# Mutations in a minibinder against a bacterial MIP18 family-like protein

The starting design is a 91-residue helical minibinder that rests its third and fourth helices against a bacterial MIP18 family-like domain-containing protein, mostly on loops. All structures and effects on binding described here come from computational prediction, not from experiment.

Target sequence: MTAMPDPDAIRHALRRVIDPEVGMNIVDLGLIYRIECGPGTVHIDMTMTSPACPLADVILDEIDAVLDPLLPPEIDIRVDVVWEPPWSPDMMASDARDHFGWNR

Starting design: PSALDELVLRLEEILAEVSEEHKPAMREFIDEAIEIGRMVENGLSLNDALDLMIAVFDRHMKKNKSQELQQHFNHAFMRFMVFRKKVKENQ

Computed backbone of the complex, before any changes:
Amino acid sequence: MTAMPDPDAIRHALRRVIDPEVGMNIVDLGLIYRIECGPGTVHIDMTMTSPACPLADVILDEIDAVLDPLLPPEIDIRVDVVWEPPWSPDMMASDARDHFGWNR
Amino acid sequence: PSALDELVLRLEEILAEVSEEHKPAMREFIDEAIEIGRMVENGLSLNDALDLMIAVFDRHMKKNKSQELQQHFNHAFMRFMVFRKKVKENQ
């Protein structure tokens, strides 16, 4: 158990967070744009498929639920929802694109 | 009646909410979806119609760069793709 957050471990843990509208994890959907770890902090930039989506708070709550047991309680977790660049289907991981039959 | 009818209904609700400058682009997209739905009524297979809808989504998402339209199209696209996968699994 480390006191310094590891961005790769955080990204891996976020694969347990499912977008309930889509039924796919938020990492493979390409919703996680950036994970930065610093002294006492984890800062995540992510997006949503719609700014009017009422499920954004559900996803944000699930992120906290997944990350809280992995991190010391003194670590400040900040998740910012960003809209630039706009999400597109091309941002999905290849496994997710294959799952939906979306191949270029 | 098809999954395209539900898609059209949701898009018409979105049309009421979008900015006036974007209503023509949204109307054009809706009209294409309606036409594909009519093709199904005239014998086009549902699988072919869903594949045509992917092409319609692709054209409009590439043509319309507005952040407002992109967010609506992306949301509708993902719900459509989830539905399409369920249809394909039931065949």

Helix 4 supplies most of the contacts. Binder Met78 sits among target Val22, Trp87, Met92 and Phe100, while binder His75 and Arg79 engage target Glu21. Binder Asn74 and Arg84 hydrogen-bond to the target backbone at Trp87 and Phe100, respectively. On helix 3, binder Ile54 and Asp58 lie against target Trp102.

(1) After M78L and R84H, the binder is predicted to bind more tightly. Binder Leu78 keeps target Val22 and Trp87 but exchanges Met92 and Phe100 for Thr49. Binder His84 retains the backbone bond to target Phe100 and adds contact with Gly101. Helix 3 contacts also change, and binder Asp51 gains a salt bridge to target Arg104. The shorter, branched leucine may seat the helices differently, but neither mutation is tested alone. This variant becomes the baseline.

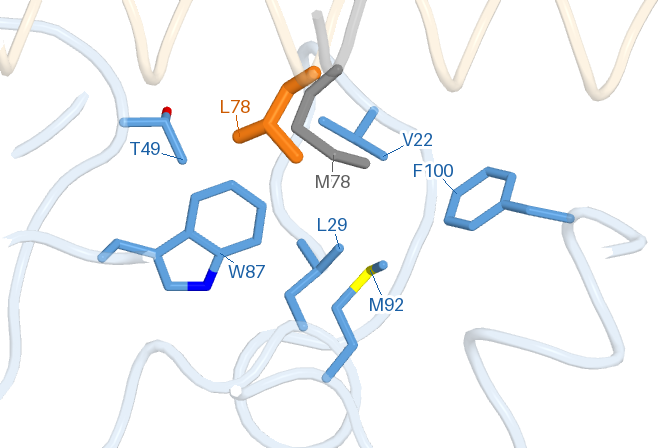
M78L among target Val22, Thr49, Trp87 and Phe100, with the old side chain gray, the new one orange and target residues blue. Each close-up shows one of several predicted models, with close polar atoms joined by dashes; only those that persist from model to model count as bonds in the text.

(2) The L50W, L78N and M81I variant is assessed next, and its predicted binding is on par with the baseline. Binder Trp50 adds target Phe100, binder Ile81 adds target Val22 and Met92, and the polar Asn78 keeps the neighbors of the similarly sized leucine. The salt bridge to target Arg104 is lost, so gains and losses may cancel. The baseline stands.

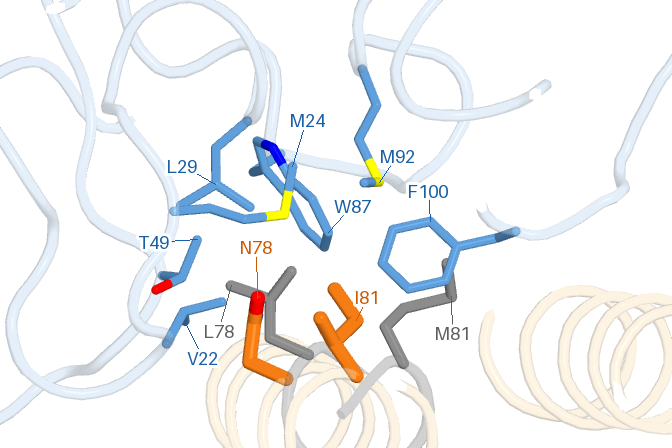
L78N and M81I with target Val22, Trp87, Met92 and Phe100.

(3) Relative to the baseline, D58Y makes the design a better predicted binder. Binder Asp58 on helix 3 has no lasting partner in the baseline, whereas Tyr58 lies against target Pro89. Aromatic rings pair well with proline, which plausibly accounts for the gain. D58Y is carried forward.

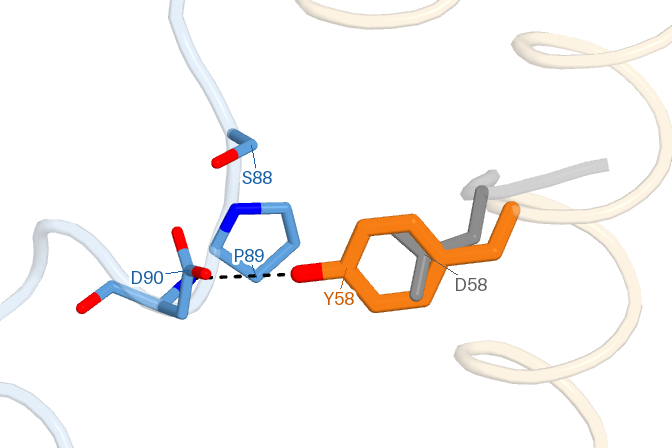
D58Y beside target Ser88, Pro89 and Asp90.

(4) The E17R, H72Y and H84R variant is expected to bind worse. Binder position 17 on helix 1 loses a glancing contact with target Ala52, and binder Tyr72 meets target Pro51 as histidine does. Binder Arg84 keeps its backbone bond but leaves target Gly101, and the salt bridge to target Arg104 disappears. This partly reverses the contact changes of variant 1, which casts suspicion on H84R without isolating it. None is kept.

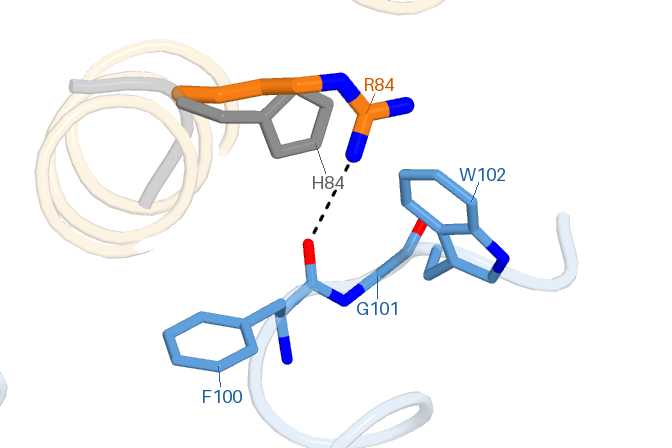
H84R beside target Phe100, Gly101 and Trp102.

(5) The predicted consequence of E17R and I54W is greatly weakened binding. Binder Arg17 again finds no steady partner. Binder Trp54 adds target Pro89 to the Trp102 contact made by isoleucine, but the binder shifts, and its Gln71 and His72 leave the target patch of Pro51 and Trp83. The large ring may gain local contact at the expense of the overall fit. The baseline is retained.

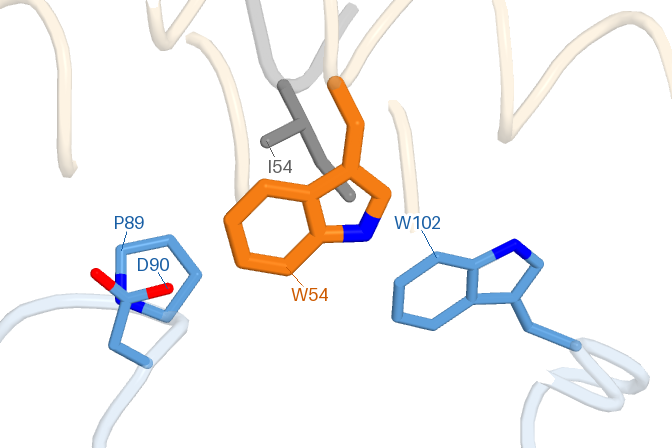
I54W with target Pro89, Asp90 and Trp102.

(6) When D51K, F77Y and L78A are modeled, the complex is strongly destabilized. The binder cannot be placed reliably, so only the old contacts offer clues. Binder Lys51 would put a positive charge where aspartate pairs with target Arg104. Binder Tyr77 would add a hydroxyl near target Trp87 and Pro89, and binder Ala78 would offer much less surface to target Val22, Thr49 and Trp87. Any of these could contribute, and all are discarded.

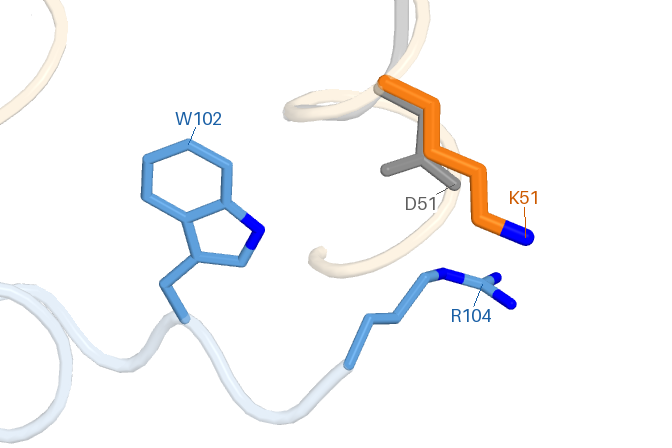
D51K laid onto the earlier design's pose, near target Trp102 and Arg104.

(7) After F57Y, H84N and K85G, the binder is predicted to bind more tightly. Binder Tyr57 keeps target Pro89 but loses Ser88, binder Asn84 keeps only the backbone bond to target Phe100, and binder Gly85 largely gives up target His99 and Phe100. The gains appear elsewhere: binder Asp51 hydrogen-bonds to target Trp102, and binder Ile54 and Met81 reach target Pro89 and Met92, respectively. The benefit may therefore be indirect. All three mutations enter the baseline.

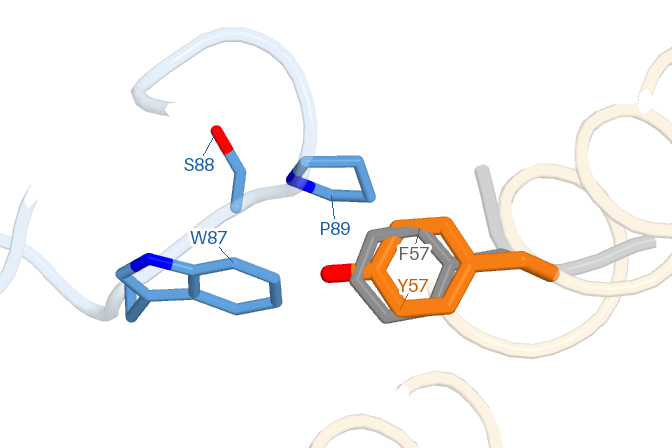
F57Y beside target Trp87, Ser88 and Pro89.

(8) For the I54W, H75Q and G85K variant, computed binding is far weaker than that of the baseline. Binder Trp54 spreads onto target Asp90 and Arg104, and binder Lys85 regains target His99 and Phe100. However, binder Asn47 and Asp48 lose their baseline hold on target Arg104. Binder Gln75 bonds to target Ser50 but lacks histidine's hydrogen bond to Glu21 and the main-chain bond to Thr49. These polar losses may outweigh the added surface, and the variant is dropped.

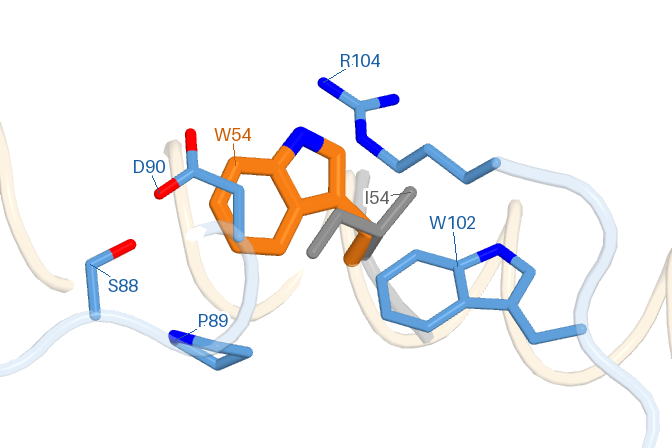
I54W among target Pro89, Asp90, Trp102 and Arg104.

(9) Relative to the baseline, Y57F, Y58D and H75E make a much poorer predicted binder. Binder Phe57 recovers target Ser88, while binder position 58 loses its now faint contact with target Pro89 and Asp90. Binder Glu75 bonds to target Ser50 and leaves Glu21 and Thr49, and the bridge from binder Asp48 to target Arg104 breaks. Losing the histidine probably matters, and repulsion from target Glu21 may add to the cost. The baseline stands.

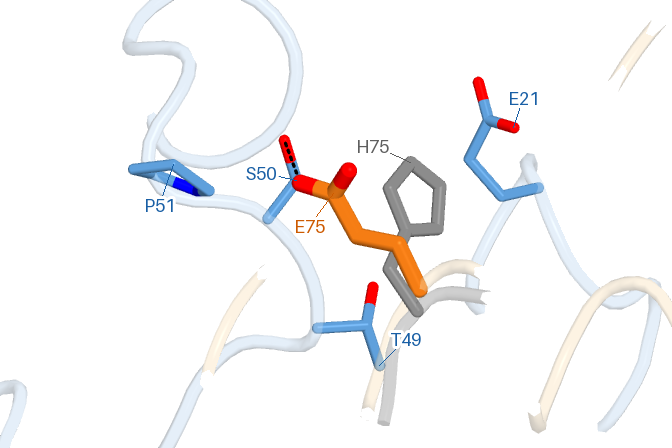
H75E with target Glu21, Thr49, Ser50 and Pro51.

(10) The I54W variant is expected to bind worse. Binder Trp54 touches target Pro89 and Trp102, just as isoleucine does. Binder Asn47 leaves target Arg104 and makes new contacts with Gly101 and Asn103, while binder Asp48 loses its salt bridge. Here the cost belongs to tryptophan alone, plausibly because its bulk disturbs the neighboring fit. Isoleucine stays.

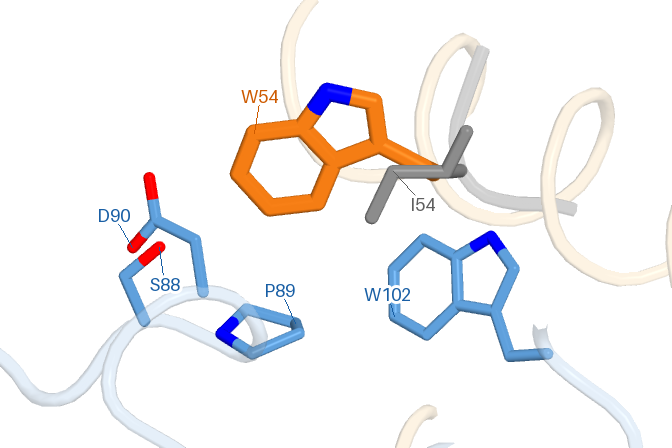
I54W beside target Ser88, Pro89, Asp90 and Trp102.

(11) The computed consequence of I54W and Q67R is weakened binding. Binder Gln67 only grazes target Trp83, whereas Arg67 forms a salt bridge with target Glu84 and rests on Pro86. Binder Trp54 extends to target Asp90 and Arg104, but binder Asn47, Asp48 and Asp51 each lose an interaction with that arginine. The new bridge apparently cannot compensate, and neither mutation is kept.

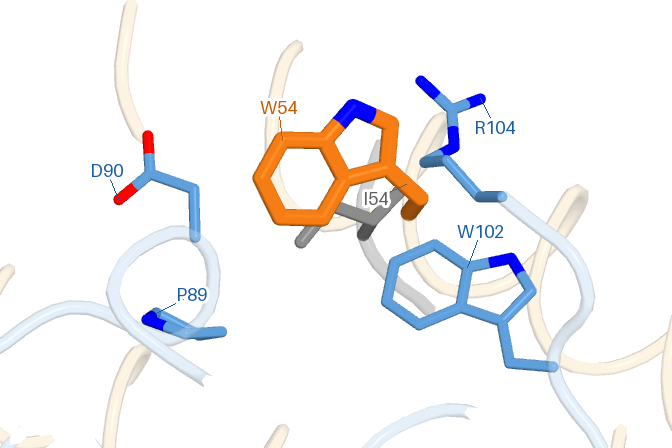
I54W with target Pro89, Asp90, Trp102 and Arg104.

(12) When H75Q and N84R are modeled, the complex is greatly destabilized, and no dependable arrangement emerges. Arginine at binder position 84 can bond to the target Phe100 backbone as asparagine does, although it also features in variant 4. Losing the link from binder His75 to target Glu21 is a plausible cause, consistent with variants 8 and 9. The baseline is unchanged.

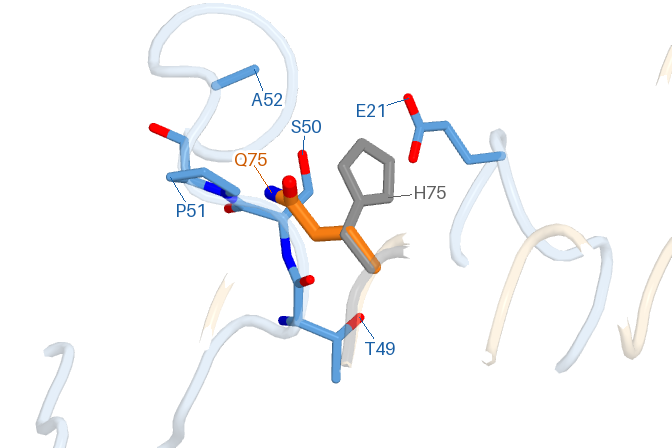
H75Q laid onto the earlier design's pose, near target Glu21, Thr49 and Ser50.

(13) After Q71I and M81W, the binder is predicted to bind far more loosely. Binder position 71 trades target Trp83 for Pro51. Binder Trp81 keeps target Met92 and Phe100 and adds Met24 and Trp102, but binder Asn47, Asp48 and Asp51 lose polar bonds to the target's C-terminal tail. As at binder position 54, a large ring may unsettle that network, although Q71I could share the cost. Both are discarded.

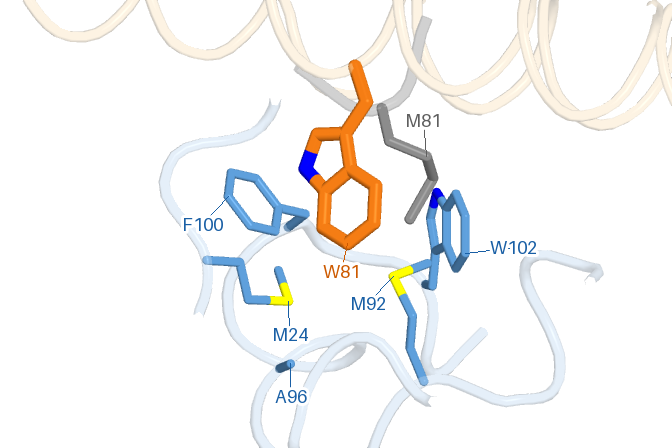
M81W among target Met24, Met92, Phe100 and Trp102.

(14) For the Y58W, L78R and M81V variant, predicted binding is much weaker than that of the baseline. The placement is too uncertain to yield new contacts. Binder Arg78 would bring a long, charged side chain among target Val22, Thr49 and Trp87, and binder Val81 might fall short of target Met92 and Phe100. Either seems more disruptive than enlarging binder Tyr58, which only skims the target. None is carried forward.

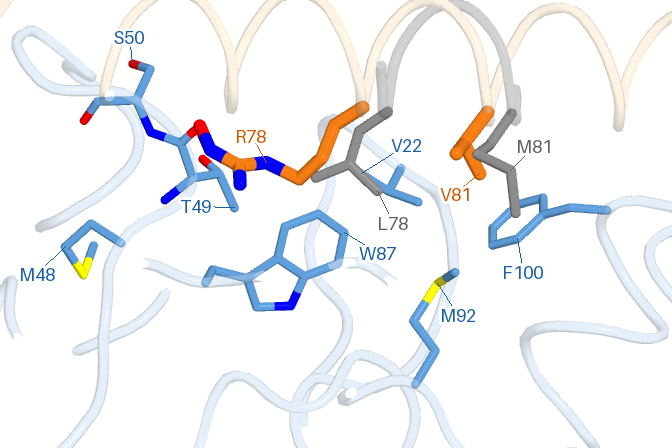
L78R and M81V with target Val22, Thr49, Trp87, Met92 and Phe100.

(15) Relative to the baseline, N47G, R79Q and V82L make a far poorer binder in the model. Binder Gly47 loses asparagine's hydrogen bonds to target Asn103 and its contact with Arg104. Neutral binder Gln79 scarcely reaches target Glu21, forfeiting both the salt bridge and the backbone bond. Binder Leu82 still meets target Val22, so the polar losses are the likelier explanation. The baseline is retained.

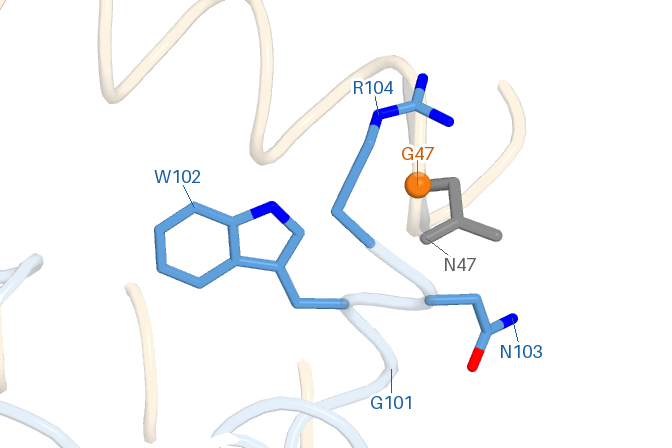
N47G beside target Gly101, Trp102, Asn103 and Arg104.

(16) The N47T and R79H variant is expected to bind about as well as the baseline. Binder Thr47 gives up target Asn103 but stays against Arg104. Binder His79 replaces the salt bridge to target Glu21 with a hydrogen bond and close contact. Together with variant 15, this suggests that staying engaged at these sites matters more than the exact type of bond. The mutations are not adopted.

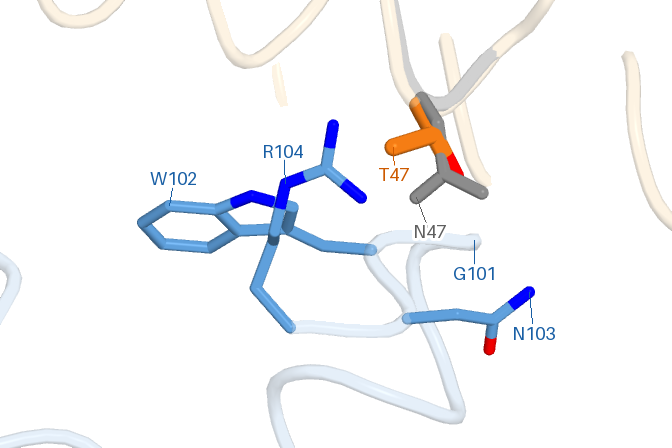
N47T beside target Gly101, Trp102, Asn103 and Arg104.

(17) The predicted consequence of D51Y, H75T and M81V is severely weakened binding, with no trustworthy model of the complex. Binder Tyr51 lacks the charge that pairs with target Arg104. Binder Thr75 is probably too short to reach target Glu21, and binder Val81 offers less surface to target Met92 and Phe100. Their contributions cannot be separated, and the baseline stands.

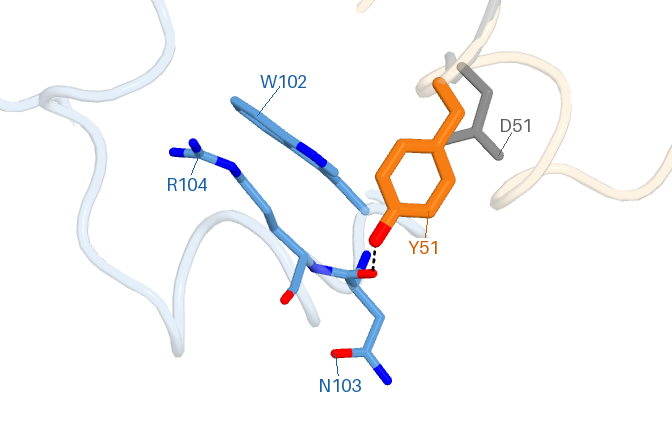
D51Y with target Trp102, Asn103 and Arg104.

(18) When G85K is modeled, the stability of the complex is essentially unaffected. Binder Lys85 lies against target His99 and Phe100, which glycine only brushes, while binder Arg79 loses its bond to the target Glu21 backbone. This neutral reversal suggests that the gain in variant 7 owes more to F57Y, H84N or both. Glycine stays.

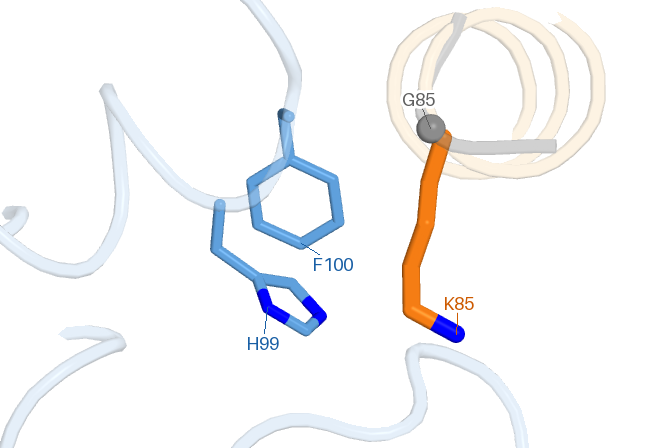
G85K beside target His99 and Phe100.

The best design overall is variant 7, which differs from the start by F57Y, D58Y, M78L, R84N and K85G. It is predicted to bind far better than the starting design, and its interface is modeled with confidence.

Final design: PSALDELVLRLEEILAEVSEEHKPAMREFIDEAIEIGRMVENGLSLNDALDLMIAVYYRHMKKNKSQELQQHFNHAFLRFMVFNGKVKENQ

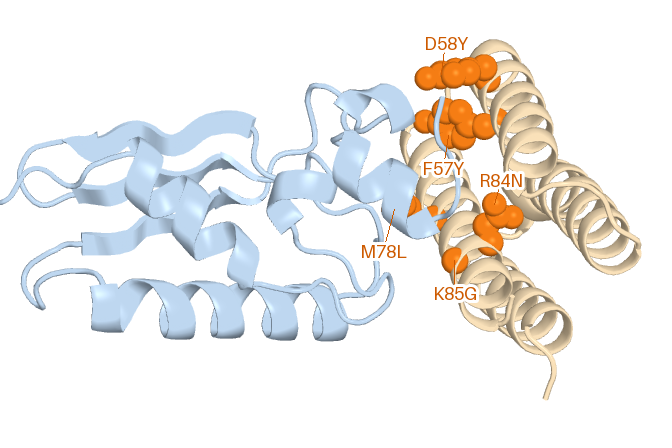
The final complex, with the target pale blue, the binder pale orange and side chains that differ from the start as orange spheres.

On helix 4, the predictions favor a nonpolar center of binder Phe77, Leu78, Met81 and Val82 against target Val22, Trp87, Pro89, Met92 and Phe100. Binder position 78 appears to suit a medium-sized, uncharged side chain. Target Glu21 is best served by histidine at binder position 75 and arginine or histidine at 79, while binder Asn74 and Asn84 bond to the target backbone.

On helix 3, the predictions favor aromatic rings at binder positions 57 and 58 near target Pro89, a compact Ile54, and a small polar residue at 47. Acidic side chains at binder positions 48 and 51 hold target Arg104. Tryptophan at binder position 54 is the clearest thing to avoid. Replacing binder His75 or Asp51, placing alanine or arginine at 78 or tryptophan or valine at 81, and stripping the contacts at 47 and 79 also look unfavorable, though only from combined mutations. In these models, extra bulk does not pay when it costs the polar contacts with target Glu21 or the target's C-terminal tail.